Side-chain replacements in a nanobody directed at a Pcc1-like subunit

The target is the Pcc1-like subunit of the KEOPS complex from Halobaculum, or possibly one domain of it: MPAPDAYDHRAVLRFPYPDQRRASVVHGAIAVEVGDIDDERSTAAVDRAGDTVEVTVRARDLVALRAGVNTWTRLVETAETVAATAER

The starting binder is a nanobody of 119 residues: EVQLVESGGGVVQPGGSLRLSCAASGSTSGIILMAWYRQAPGKQRELVALINRKDWTYSADSVKGRFTISRVNAKDTVYLQMNSLRPEDTALYYCYMLLLRSGRPLQYWGQGTLVTVSS

Both chains are numbered sequentially, without an antibody numbering scheme. The site comprises two largely helical stretches of the target, roughly R21 to I37 and T71 to R88. The nanobody's CDR1 and CDR2 face the first, CDR3 reaches both, and the framework touches the second. All structures and outcomes here are computed, so each verdict rests on a modelled interface and none on an assay. Each candidate is built on the running best, initially the starting design, and compared with it.

The first candidate, R104L in CDR3, is predicted to be about equivalent to the running best. The arginine has no stable partner, and the leucine only grazes target R74. Trading a charge for a hydrocarbon seems to matter little at this peripheral position, and R104 is retained.

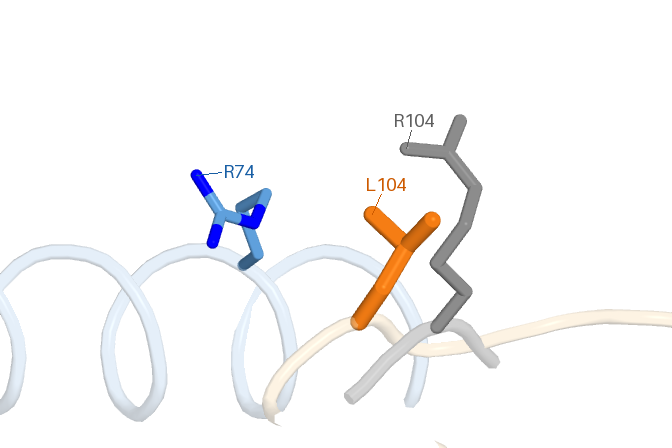
R104L beside target R74, with the old side chain gray, the new one orange and target residues blue, as in all close-ups. Here and below, any dashes link polar atoms that lie close in one sampled model; the text follows the consensus of the predictions, so the two can differ.

If I32K in CDR1 and L98H in CDR3 are introduced, predicted binding weakens sharply. I32 rests against target A29 and V32, and L98 against target T78, but the candidate cannot be placed with confidence. Both replacements put polar groups where hydrocarbon packed, which may be costly, although their effects cannot be separated. Neither is kept.

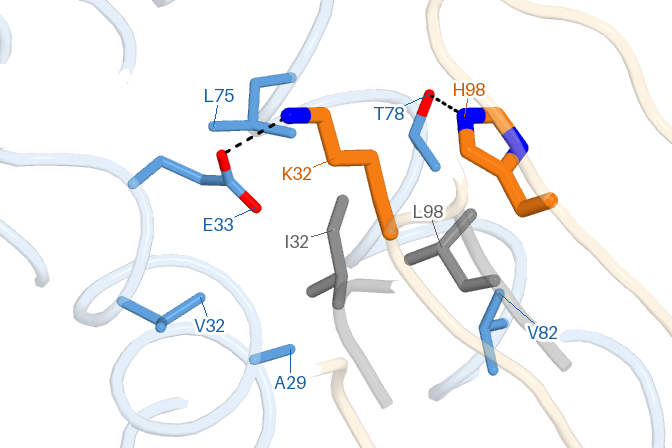
I32K and L98H with target A29, V32, L75 and T78.

N52V, in CDR2, pushes predicted binding steeply downward. The asparagine hydrogen-bonds to the backbone of target G28 and lies against target V32, whereas the valine variant has no reliable pose. Glycine leaves the helix backbone accessible, and valine has no side-chain donor to offer it, which plausibly explains the loss. N52 stays.

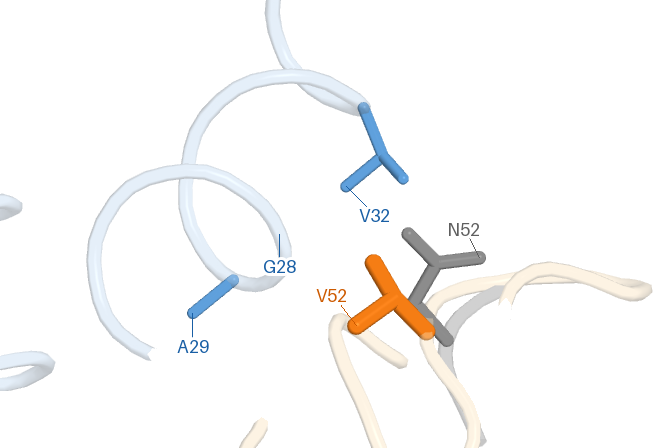
N52V laid onto the earlier design's pose, near target G28, A29 and V32.

The L33F variant, altered in CDR1, shows greatly improved binding in the prediction. Both side chains contact target A29, but the pose shifts. Binder I32 moves from target A29 to I30, L50 gains target A29, and R53 settles against target D36, while N52 loses its packing on target V32 and R53 its bond to that residue's backbone. A broad ring may fill the space over the small alanine more fully and so reseat the neighbouring loops. This candidate becomes the running best.

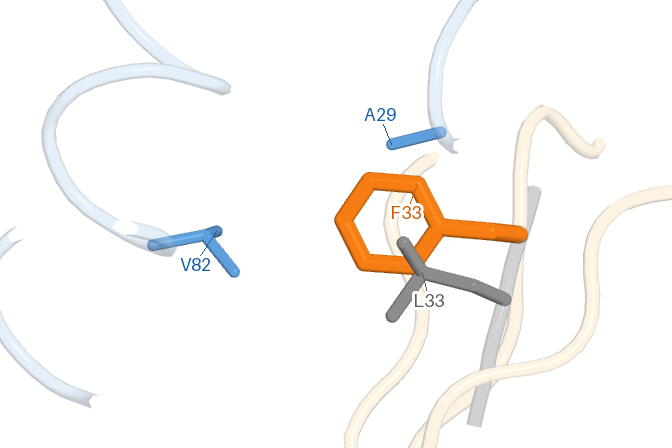
L33F with target A29 and V82.

If I32F in CDR1 and K54R in CDR2 are made, the binder is expected to bind far worse. Where I32 touches target I30, the phenylalanine also reaches V32, I37, W72 and L75. K54 only brushes target A31 and D36, whereas the arginine meets V32 and forms a salt bridge with E33. However, the pose moves, and binder L47, L50 and Y58 lose target A86, A29 and V25, respectively. The local gains may come at the expense of the overall fit, and the pair is discarded.

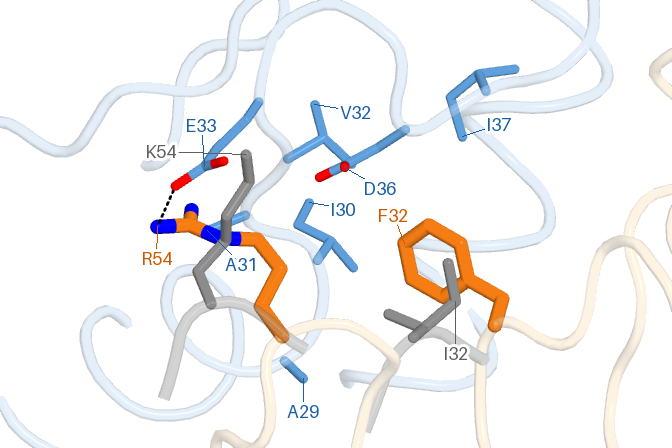
I32F and K54R among target I30, V32, E33 and I37.

W56Y in CDR2, combined with G103P and P105F in CDR3, is predicted to be much weaker than the running best. W56 covers target G28, the G103 backbone hydrogen-bonds to target R74, and P105 lies on target R74 and T78. No dependable pose emerges for the candidate. Removing a glycine and relocating a proline could reshape CDR3, but the smaller ring at position 56 may also contribute. All three are dropped.

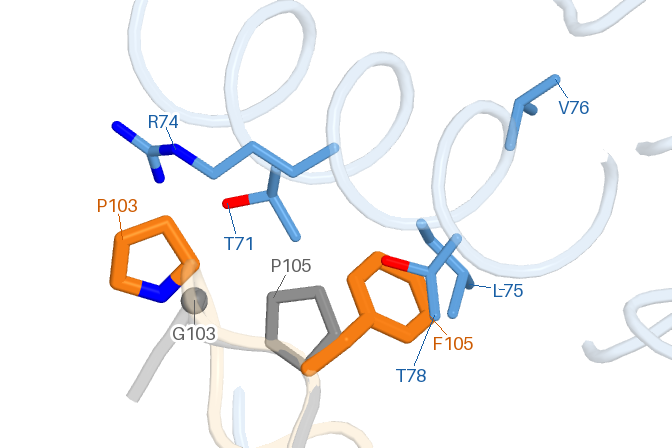
P105F and G103P laid onto the earlier design's pose, near target T71, R74 and T78.

With L50F and R53I in CDR2 and L100I in CDR3, modelled binding weakens greatly. Position 50 leaves target A29 for V25 and G28. I53 still touches target V32 and D36 but cannot make the arginine's bond to the D36 backbone. I100 keeps target I37 and loses T71, while binder I32 exchanges target I30 for V32. Any of these differences could matter, and the running best is unchanged.

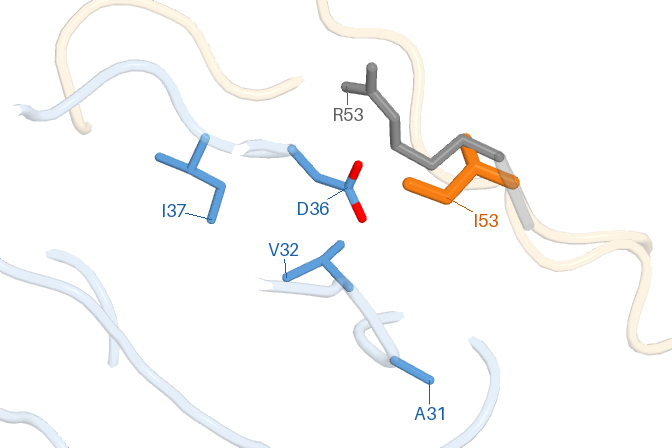
R53I with target A31, V32, D36 and I37.

R53Y, in CDR2, leaves predicted binding about where it was. The tyrosine preserves the packing on target V32 and D36, and in place of the bond to the D36 backbone it hydrogen-bonds to target D36 and the E33 backbone. A positive charge therefore appears dispensable here, despite the acidic neighbours. The replacement is not carried forward.

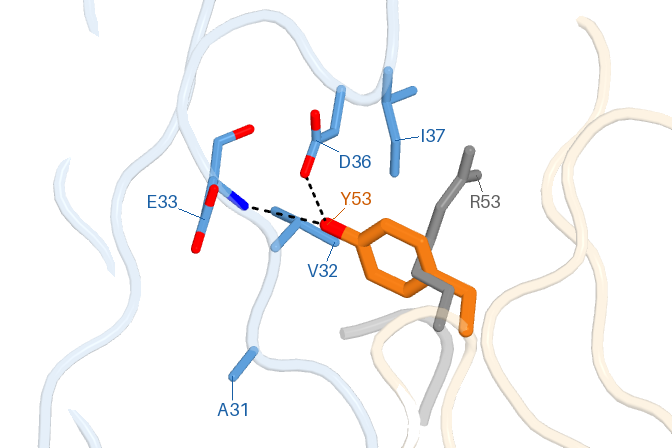
R53Y with target V32, E33 and D36.

The variant carrying I32N and F33W, both in CDR1, shows greatly reduced binding in the model. The original residues rest on target I30 and A29, respectively, and the new pair yields no trustworthy placement. Asparagine may suit the nonpolar surface poorly, or tryptophan may exceed the room available to phenylalanine. Both are rejected.

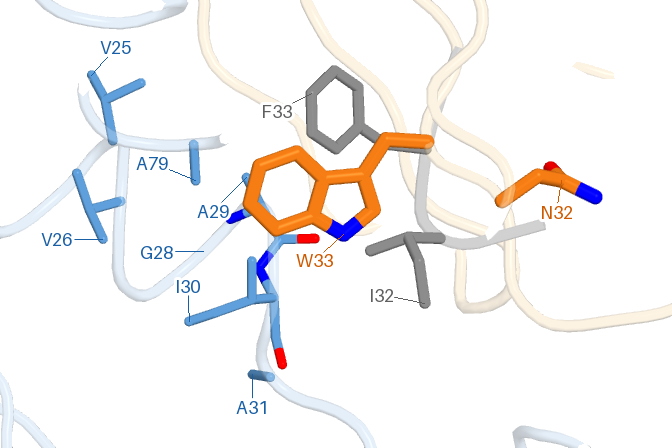
F33W and I32N laid onto the earlier design's pose, near target G28, A29 and I30.

If I32K in CDR1 is made together with L50F and W56T in CDR2, the binder is predicted to bind much worse. These positions ordinarily cover target I30, A29 and G28, and the candidate's pose is uncertain. Adding a charge, enlarging one side chain and shrinking another could each spoil the fit along this short stretch of helix. None is retained.

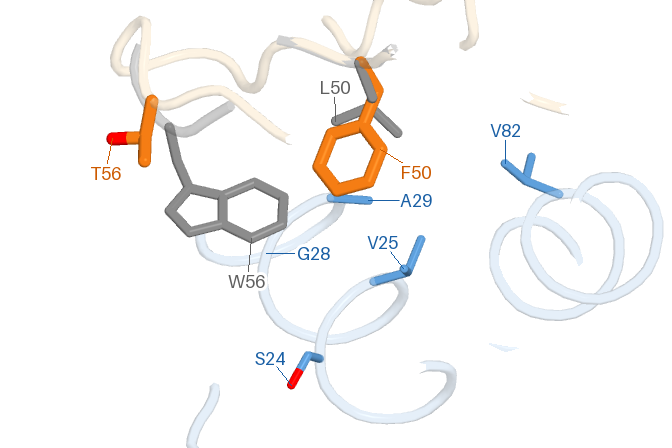
W56T and L50F laid onto the earlier design's pose, near target V25, G28 and A29.

Y96L, at the base of CDR3, is computed to be roughly equivalent to the running best. Tyrosine and leucine both lie against target V82, which suggests that this contact needs nonpolar bulk but neither a ring nor a hydroxyl. Y96 remains.

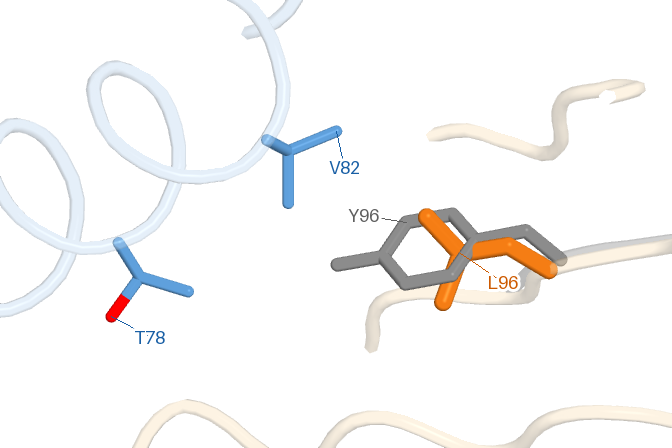
Y96L with target T78 and V82.

If P105N is introduced into CDR3, binding is expected to weaken severely. The proline sits against target R74 and T78, while the asparagine variant finds no convincing pose. Proline probably supplies both a compact packing surface and a restraint on the loop, a reading consistent with the earlier candidate containing P105F. P105 is kept.

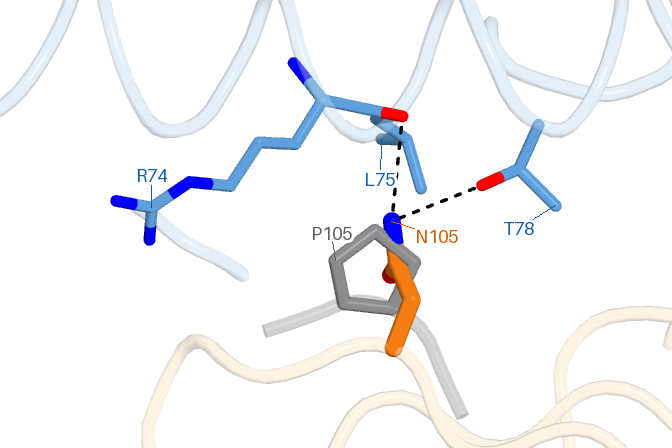
P105N with target R74, L75 and T78.

L100Y, also in CDR3, drives predicted binding far downward. The tyrosine touches target I37 and T71 just as the leucine does, so the contacts do not explain the result. The fit may depend on leucine's particular shape, which would also agree with the candidate containing L100I. The leucine stays.

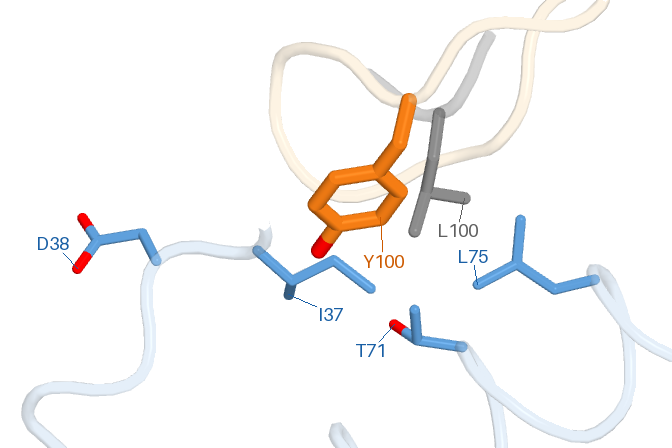
L100Y with target I37, T71 and L75.

The W56Q variant, altered in CDR2, shows much lower predicted binding. Tryptophan lies over target G28, whereas glutamine merely skims target A31. The pose shifts, and despite new contacts elsewhere, binder I32, L50 and L100 lose target I30, A29 and I37, respectively. The wide indole likely steadies the binder on the flat patch left by glycine, as the candidates containing W56Y and W56T also suggest, though less directly. W56 is retained.

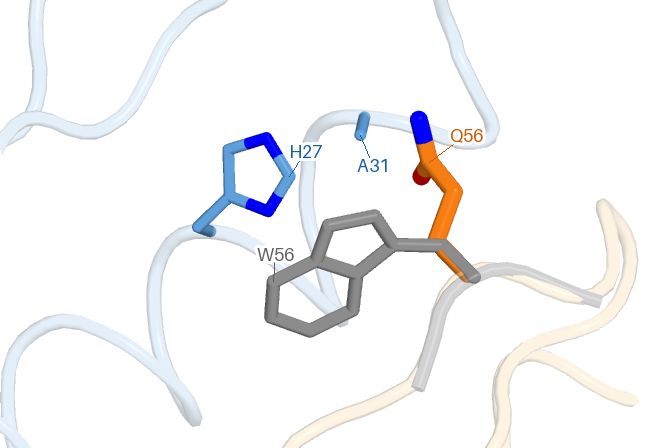
W56Q near target H27 and A31, with the old binder laid onto the new pose.

If R53S and K54A in CDR2 and Q107V in CDR3 are made, the binder is predicted to bind better. The serine gives up the arginine's packing on target V32 and D36 but hydrogen-bonds to D36. The alanine, like the lysine, only brushes target A31, and V107 has less contact with target T78 than the glutamine had. Binder I32 gains target V32. Shorter side chains may let the loops settle more closely, but no single replacement can be credited. This candidate becomes the running best.

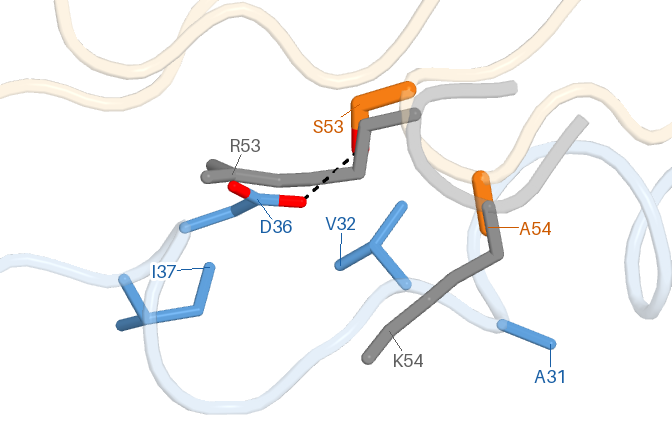
R53S and K54A with target A31, V32 and D36.

A54K in CDR2, together with L98V in CDR3, is predicted to be stronger than the running best. The restored lysine now lies against target V32 and E33. L98 touches target L75, T78 and A79, whereas valine keeps only T78. Elsewhere, binder L100 gains target L75, Y37 hydrogen-bonds to target T85 and the G103 backbone to target T71, while N52 loses target A29 and S53 its bond to target D36. A smaller residue at position 98 may let CDR3 close on the helix, though the lysine could equally be responsible. Both are carried forward.

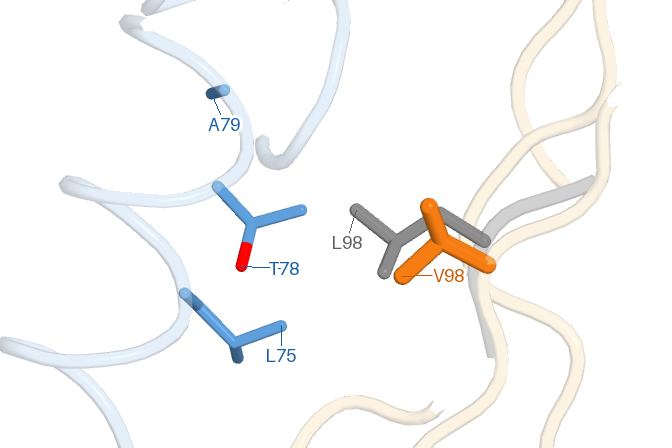
L98V with target L75, T78 and A79.

This last candidate is the best overall, with a confidently modelled interface and far stronger predicted binding than the start. It carries L33F, R53S, L98V and Q107V: EVQLVESGGGVVQPGGSLRLSCAASGSTSGIIFMAWYRQAPGKQRELVALINSKDWTYSADSVKGRFTISRVNAKDTVYLQMNSLRPEDTALYYCYMVLLRSGRPLVYWGQGTLVTVSS

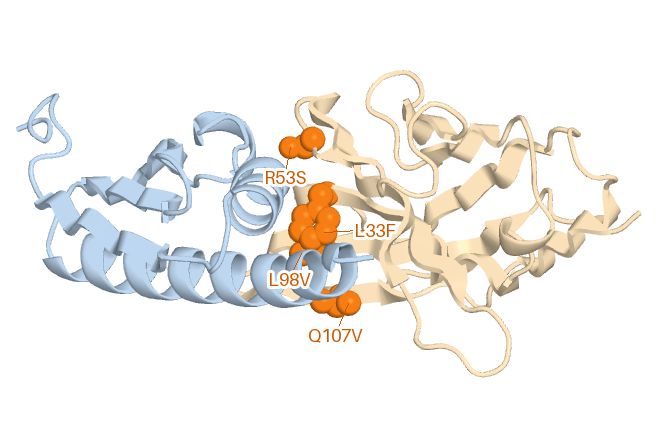
The final complex, with the target pale blue, the binder pale orange and the side chains that differ from the start as orange spheres.

Against this target, the predictions favor close, mostly nonpolar packing around target G28 to V32. Binder position 33 does well with phenylalanine over target A29, position 56 with tryptophan over target G28, and position 52 with asparagine bonded to the G28 backbone. I32 and L50 complete this patch, although the evidence for them comes only from combined replacements. In CDR3, the predictions favor L100 against target I37, T71 and L75, P105 against target R74 and L75, and a small aliphatic residue at position 98 against target T78, with G103 providing backbone hydrogen bonds. Binder Y37, L47 and Y58 extend the interface over target V82 to A86 but were never varied.

Positions 53, 96 and 104 appear more tolerant, accepting a hydrogen-bonding side chain, a nonpolar one, and either arginine or leucine, respectively. The predictions argue against removing the amide at 52, the indole at 56 or the proline at 105, and against tyrosine at 100. Less directly, they disfavor polar residues at 32 and 98 and added bulk at 32 and 50, even where a larger side chain touches more of the target.